Interviewer: The target is a DUF5642 domain-containing protein from Gordonia: MASRAIRTSGAMVSAAAVLALAVGCSDADAVSPEQQRAVDVTLTQADLPAGFHAAKLGKDELQQMTDQLVDSTKKAQVTPANCVAPGAMVKKIDTATVGVMAATNAEVAVSESVQFADDVDGGVDLRTARREVTGDCGTVHVAVTAGPVKGSDIDVTYSVLDLPRGRADDVLVVESRSRTVNGSKSGSMDLLVGNALVDGYLVTVQMSPIDGSGGLDRAAFADVFAKAVAKAAK

The starting minibinder is: GVDLERIRKNPEFKEVAESLNKKNKKLLEMYLQRVEEEHKDEILSEEEQEELVQQAIAIAQFMGNVGYFLETVFLLRN

The two are predicted to dock like this:
């Protein structure tokens, strides 16, 4: 029985935007010690390579960004049919219980999230997520069937990168390359998304080019990802 | 308090902020208001004011990057 935990967390590795996290916010009384730790172990400015500047996103900024993403990702048909659509579900993020960091340098944008894995609806299973970006699902076609961008066709190709696990229990690092066509318009986007399970926490780091004219920086990504894993393991 | 004029007049911040779409410009203003409120009762050093400028630039770049991603992947640019 395959778990889809990676597909319901901020670890949606395909062309999805920065943070597609599933967070419950109905009755947020006290933050648990595990939730506080998720916030506390998120990277800060001092943890980043030279040239990056970091800031923490607030609840209202995250809500607005989440709403934009949800509006963009509705109603898609995926081919092959047994594969998962990029950015399938985006939910509210509660910055009291999920650590979130955004940072940029001149070339790339990076984000991180840290969530207590028991808070992820459906659980976290990176082995199942690995199968969703390899084999028959290593290249997927997405046809947007409704909404403002109806008629868009997106081809996504995934590459799994072999980065060190460090102290993580498991890792999945994926580069996604997407190309979108809608009538006479076209665009492309490359992303790096790393997911790690670290002592019961899901750590996600994402990198994208600032303006799409530059490439990704795999060395900087590997450095940030290793630091995120190491900090979460403390 | 935060020196918002230092942020708004910074050439790099201005360039990035003006490049944002309407929704992300509004989001950036929400961020600046939150930062101002969080520090309203603080006396900030020159170094702290400059760090807030760099953080504001980073957030604006990040918001533009999400907007660019949405526009490129889903053809929302033009």

All structures and binding effects here are computed, not measured.

What happens to affinity when F74→N is introduced into the binder?

Designer: Predicted affinity falls. Binder F74, in helix 4, rests against target S72, T73, V149 and I154. The variant has no reliably modelled pose, so its contacts are unknown, but a small polar amide probably cannot fill this partly hydrophobic patch as the ring does. F74 stays.

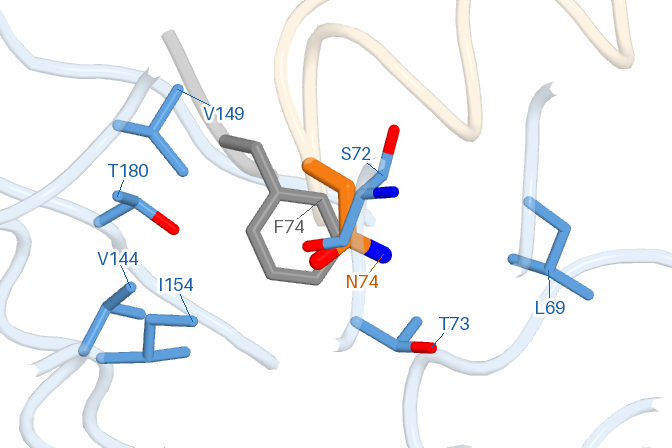
F74→N overlaid on the earlier pose, with the old side chain gray, the new one orange and target residues, including S72, T73, V149 and I154, blue. Only one of the repeated predictions is pictured each time, with dashes for its possible hydrogen bonds; the text follows the consensus of the predictions, so the two can differ.

Interviewer: Does Q55→I improve binding to the target?

Designer: No, it makes predicted binding far worse, so Q55 stays. This glutamine in binder helix 4 only grazes target A54, and the variant cannot be placed with confidence. So slight a contact does not explain so large a loss.

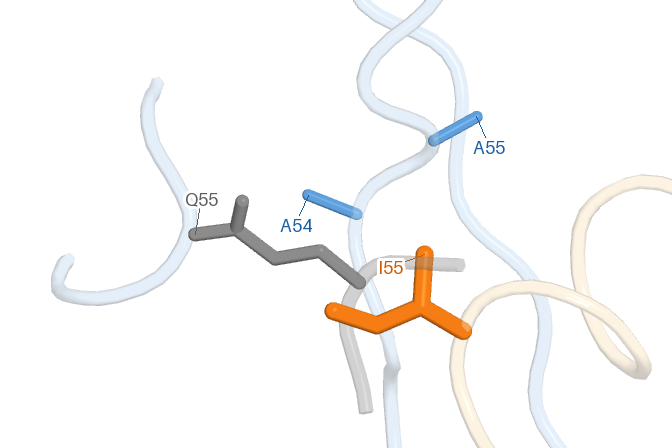
Binder Q55→I beside target A54 and A55.

Interviewer: Could you say whether L27→K is a favourable change for binding?

Designer: It is predicted to be unfavourable. Binder L27, in helix 3, lies against E61, Q64 and M65 on a target helix. Lysine might seem a good partner for that glutamate, but the variant's pose is uncertain. My inference is that leucine's nonpolar packing matters more here than a possible charge pair, and L27 is retained.

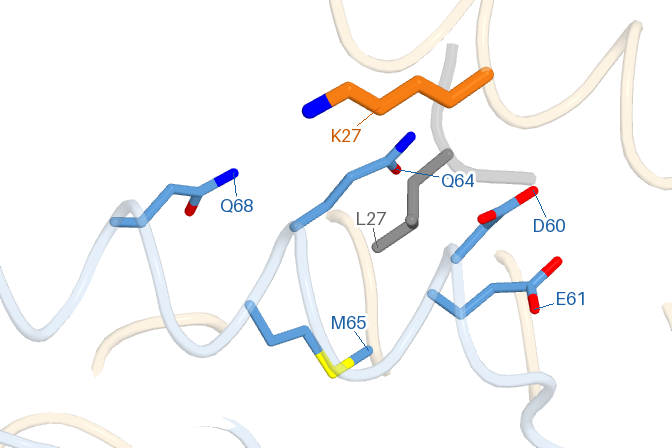
Binder L27→K with target D60, E61, Q64, M65 and Q68.

Interviewer: How would you tag the Q61→R variant: better, worse or tie?

Designer: Better, by prediction. Binder Q61, in helix 4, touches target T104 and hydrogen-bonds to it. Arginine gives up that bond but lies along target T104, N105 and A106. Its longer side chain seems to help by reaching from the strand onto the adjoining loop, with no salt bridge involved. This becomes the best design so far.

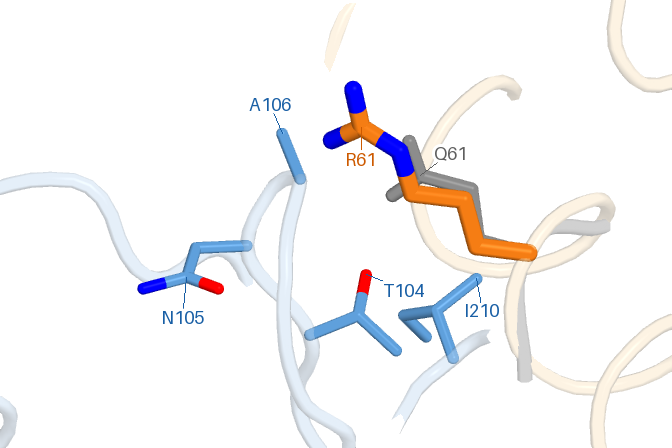
Binder Q61→R with target T104, N105, A106 and I210.

Interviewer: Would adding R77→D help or hurt the interaction?

Designer: It is predicted to help greatly. Binder R77, in the tail after helix 4, has no stable partner, whereas aspartate forms a salt bridge with target K185. Swapping a positive charge for a negative one near that lysine is the likely benefit. Elsewhere, binder N65 gains a hydrogen bond to the target backbone and binder T72 gains packing, while binder R34 and Y68 lose bonds to the target backbone. D77 is carried forward with R61.

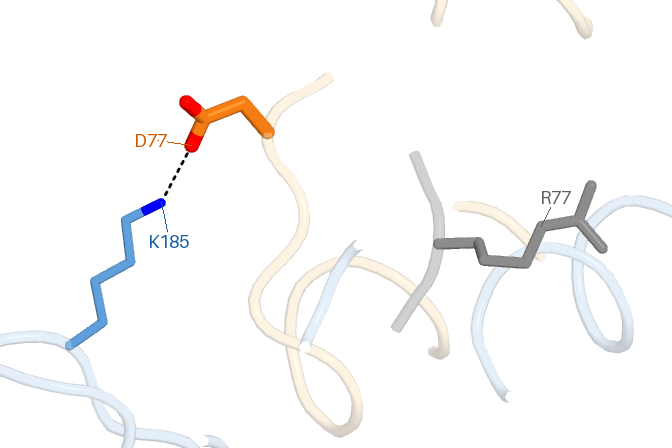
R77→D near target K185, with the previous binder overlaid on the new pose.

Interviewer: Does N24→L undermine what the best design so far does well?

Designer: Yes, it weakens predicted binding. Binder N24, in helix 3, hydrogen-bonds to target Q68. Leucine is similar in size and still touches that glutamine, but its side chain cannot form hydrogen bonds. The polar pairing appears to be worth more than simple contact, so N24 stays.

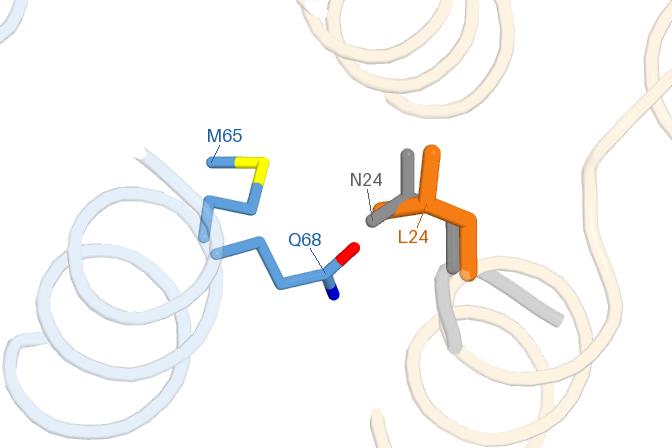
Binder N24→L beside target M65 and Q68.

Interviewer: What happens to affinity with L75→T?

Designer: Computed affinity falls. Binder L75, at the start of the tail, spreads across target T180, V181, N182, K185 and S186, and makes a backbone hydrogen bond to that lysine. Threonine holds no lasting contact, and binder N65 also loses its hold on target I210. A shorter, more polar side chain probably cannot span these strands. L75 is kept.

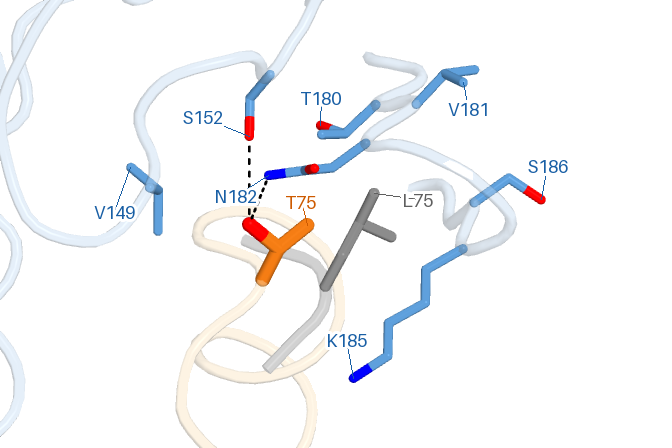
Binder L75→T with target residues including T180, V181, N182, K185 and S186.

Interviewer: Does Q54→L improve binding?

Designer: No, the prediction is roughly neutral. At this position in binder helix 4, glutamine and leucine both lean on target H53, which suggests that the contact does not need the amide. Binder Y31 and R34 gain packing against target E61, while binder F69 loses it against target L69. The design keeps Q54.

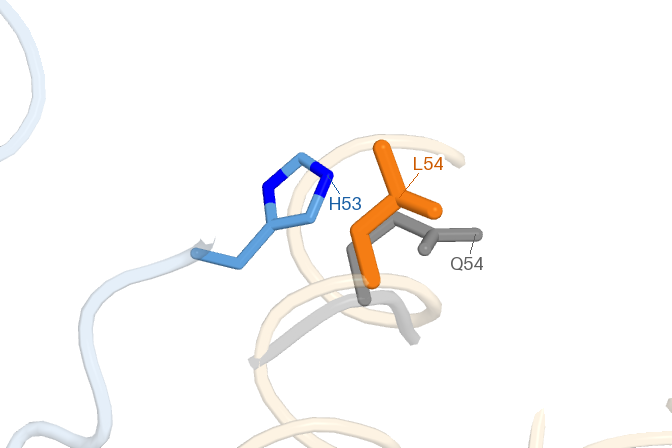
Binder Q54→L beside target H53.

Interviewer: Is L76→K a favourable change?

Designer: No, it is predicted to be strongly unfavourable. Binder L76, in the tail, makes a hydrophobic contact with V149 on a target loop. Lysine finds no steady partner, probably because its charged tip suits that nonpolar surface poorly. Binder R34 and Y68 regain hydrogen bonds to the target backbone, but these evidently do not compensate. L76 stays.

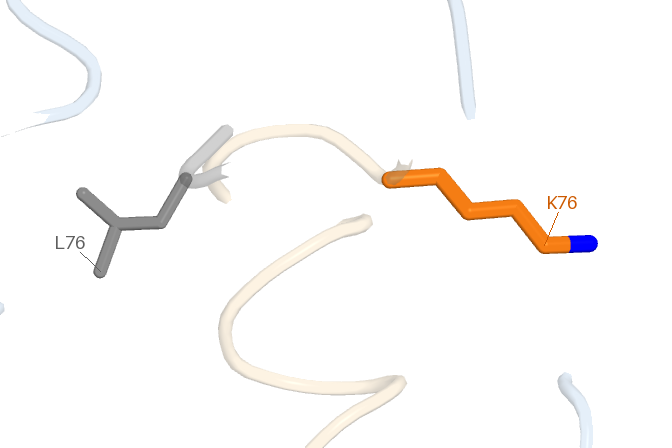
L76→K with the previous binder overlaid on the new pose and no target residue near enough to draw.

Interviewer: Is the R61→N variant better, worse or a tie?

Designer: Far worse, as modelled. Binder R61 covers target T104, N105 and A106, while asparagine reaches only T104. Arginine thus outranks both glutamine and asparagine here, consistent with a need for enough length to reach the target loop. R61 remains.

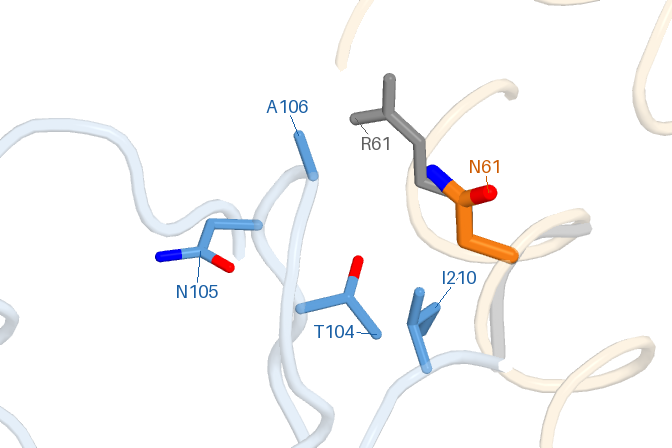
Binder R61→N with target T104, N105, A106 and I210.

Interviewer: Would L75→S help or hurt?

Designer: It is expected to hurt badly. Serine merely brushes target V149, giving up the leucine's contacts with target T180, V181, N182, K185 and S186. The backbone hydrogen bond between binder V73 and target T180 also disappears. The loss is larger than with threonine, perhaps because leucine also steadies the neighbouring backbone. The replacement is dropped.

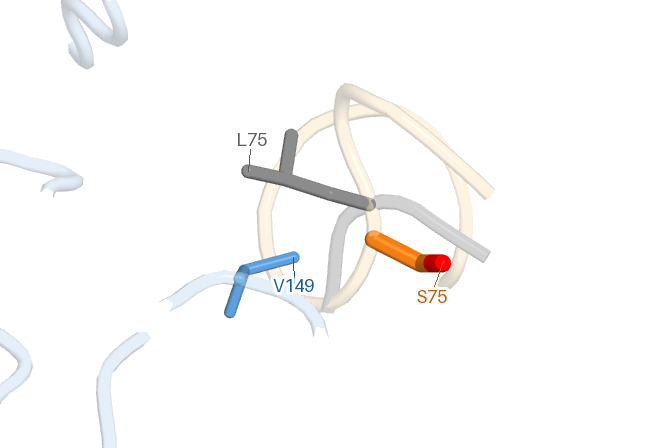
L75→S near target V149, with the previous binder overlaid on the new pose.

Interviewer: Does I59→A undermine the best design so far?

Designer: No, it builds on it, with a large predicted gain. Binder I59, in helix 4, touches target A55, K56 and L57, and alanine keeps only A55. However, binder Y31 gains a hydrogen bond to the backbone of target A55, and binder M30 now meets target D60 and E61. Some contacts go, including binder N65's bond to target I210. Removing bulk may let helix 3 settle more snugly against the target. A59 joins R61 and D77.

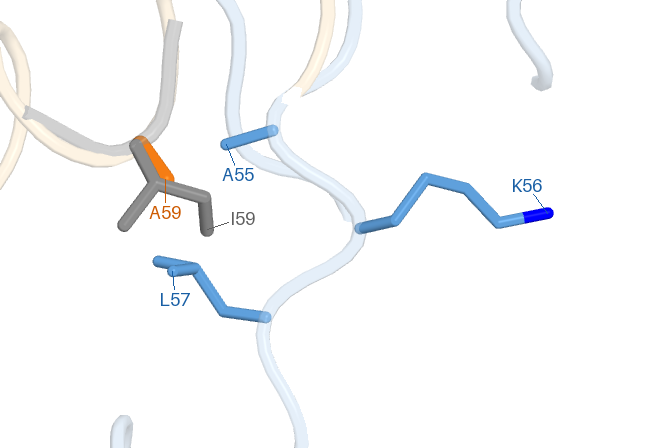
Binder I59→A with target A55, K56 and L57.

Interviewer: What happens to affinity when M30→H is introduced?

Designer: Predicted affinity holds steady. Binder M30, in helix 3, rests on target D60 and E61, whereas histidine hydrogen-bonds to that glutamate. Trading packing for a polar bond looks like an even exchange on this acidic patch, and M30 stays.

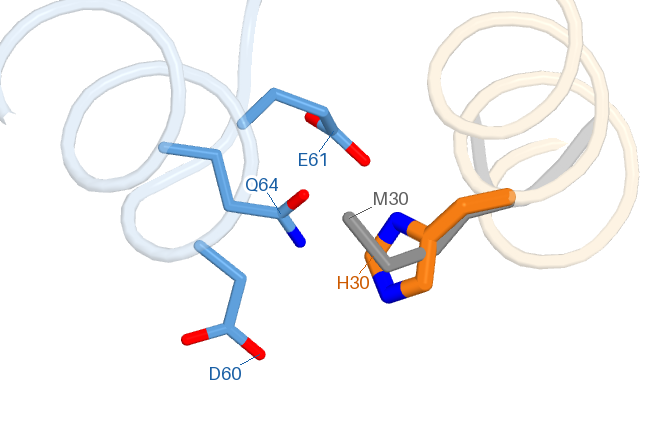
Binder M30→H with target D60, E61 and Q64.

Interviewer: With A59 now in the binder, does L76→K improve binding?

Designer: No, it makes modelled binding worse. Binder L76 now sits against both P148 and V149 of the target. Lysine leaves that hydrophobic pair and only skims target K185, another positive residue. The penalty is smaller than before, but both backgrounds favour leucine, which is retained.

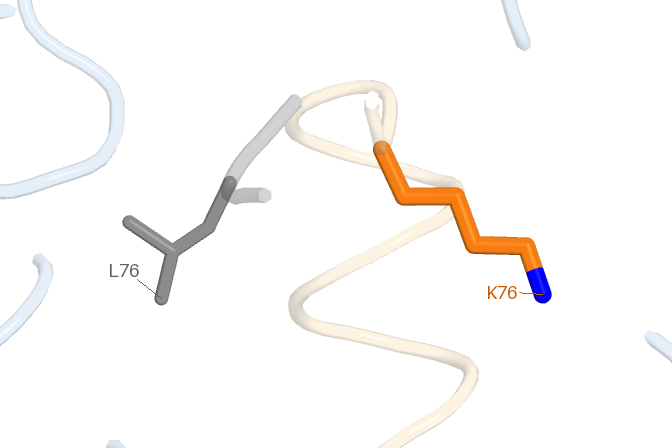
L76→K with the previous binder superimposed on the new pose and no target residue within drawing distance.

Interviewer: Could you say whether R34→P is favourable?

Designer: The prediction is unfavourable. Binder R34 lies against target E61, forms a salt bridge with it and hydrogen-bonds to the backbone of target K56. Proline keeps none of this. Lacking a backbone amide hydrogen, it may also distort helix 3, which would fit the packing lost by binder L27 and M30. This variant cannot separate the two effects. R34 stays.

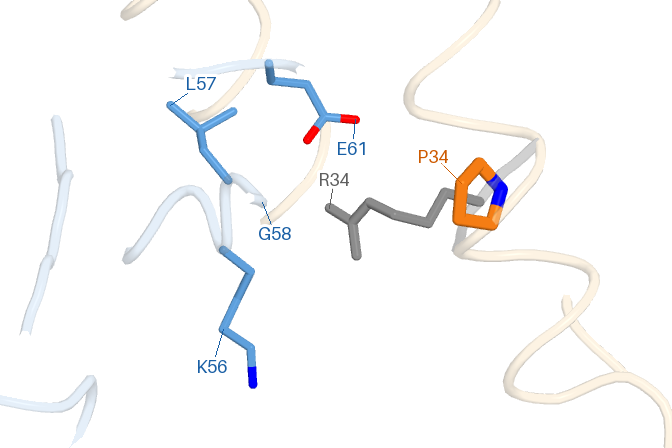
Binder R34→P with target K56, L57, G58 and E61.

Interviewer: Which tag fits M30→R: better, worse or tie?

Designer: A predicted tie. Methionine's packing against target D60 and E61 gives way to glancing contacts with those residues and target Q64. Despite the nearby acids, arginine forms no salt bridge. Together with the histidine variant, this suggests a tolerant position. M30 is kept.

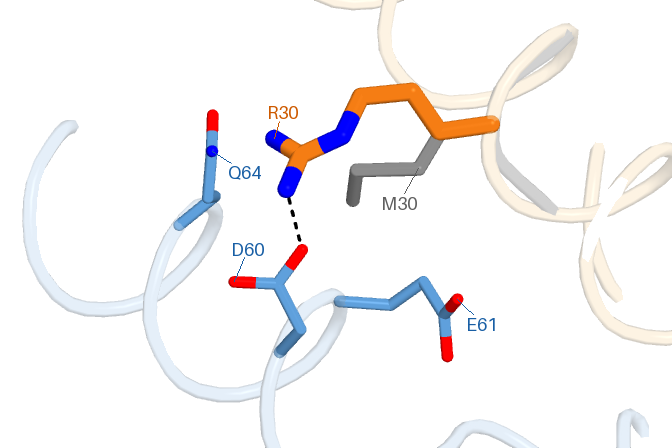
Binder M30→R with target D60, E61 and Q64.

Interviewer: Would N65→T help or hurt the interaction?

Designer: Neither, really, according to the prediction. Binder N65, in helix 4, touches target A109 and I210 and hydrogen-bonds to target S208 and the backbone of P209. Threonine makes only faint contact there, and binder E71 comes close to the like-charged target D211. Those changes look costly, so the contacts do not explain the tie. N65 remains.

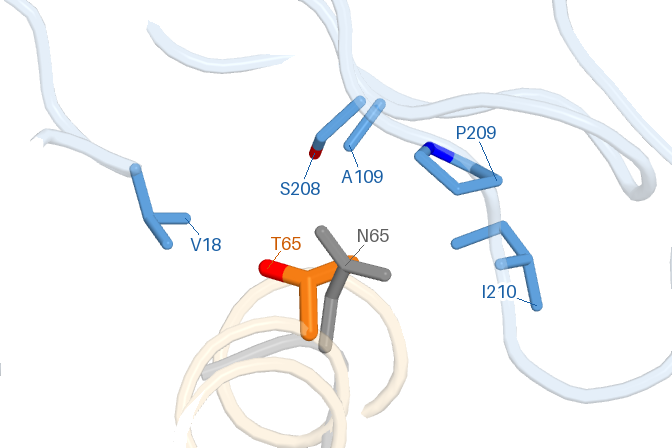
Binder N65→T with target V18, A109, S208, P209 and I210.

Interviewer: Does L75→V undermine what the best design so far does well?

Designer: Yes, predicted binding weakens. Valine is hydrophobic, yet keeps none of the leucine's contacts with target T180, V181, N182, K185 and S186. Binder F74 also loses target V149, and binder L76 loses target P148. Valine, threonine and serine are all shorter than leucine, so reach seems to matter here and nonpolar character alone is not enough. L75 stays.

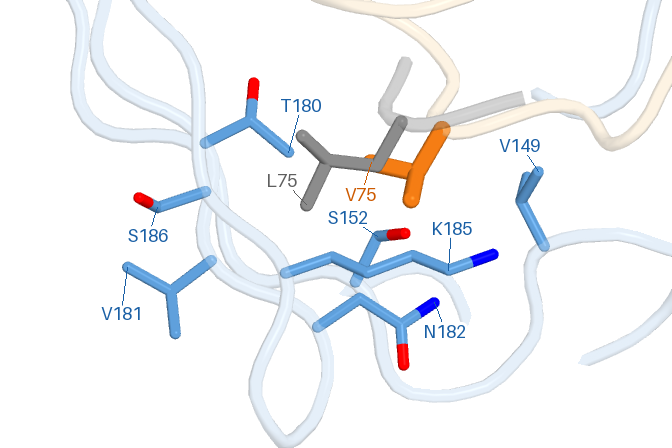
Binder L75→V with target residues including V149, T180, V181, N182 and K185.

Interviewer: Which design is best overall?

Designer: The one carrying I59→A/Q61→R/R77→D. It is predicted to bind far better than the start, and its interface is modelled with confidence. Its sequence is: GVDLERIRKNPEFKEVAESLNKKNKKLLEMYLQRVEEEHKDEILSEEEQEELVQQAIAAARFMGNVGYFLETVFLLDN

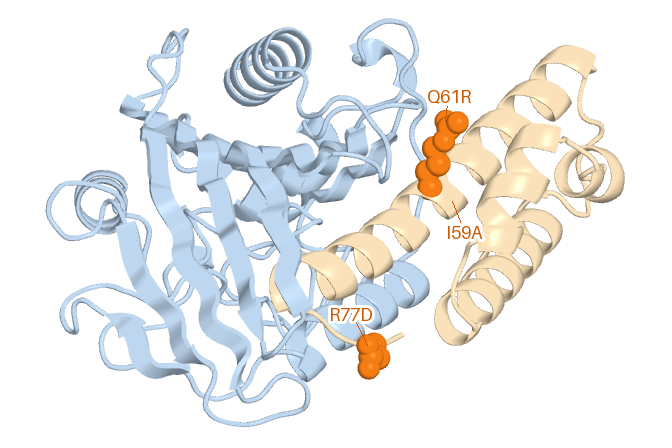
The whole final complex, with the target pale blue, the binder pale orange and the side chains of I59→A/Q61→R/R77→D as orange spheres.

Interviewer: What does this target want from a binder?

Designer: The predictions favour large hydrophobic side chains where binder helix 4 runs into the tail: F74 against target V149 and I154, L75 across the strands around target T180, and L76 against target P148 and V149. Next to them, they favour an acidic residue at binder position 77, paired with target K185.

Earlier in helix 4, they favour a small side chain at 59, a long one at 61 and, for unclear reasons, glutamine over isoleucine at 55. In helix 3, they favour binder N24 bonding to target Q68, binder L27 resting on target M65, and binder R34 pairing with target E61. Binder F62, Y68 and F69 also pack broadly in the model, though no variant tests them.

Binder positions 30, 54 and 65 tolerate the replacements tried, without gain. The predictions argue against lysine at 27 or 76, shorter side chains at 61 or 75, asparagine at 74, leucine at 24 and proline at 34.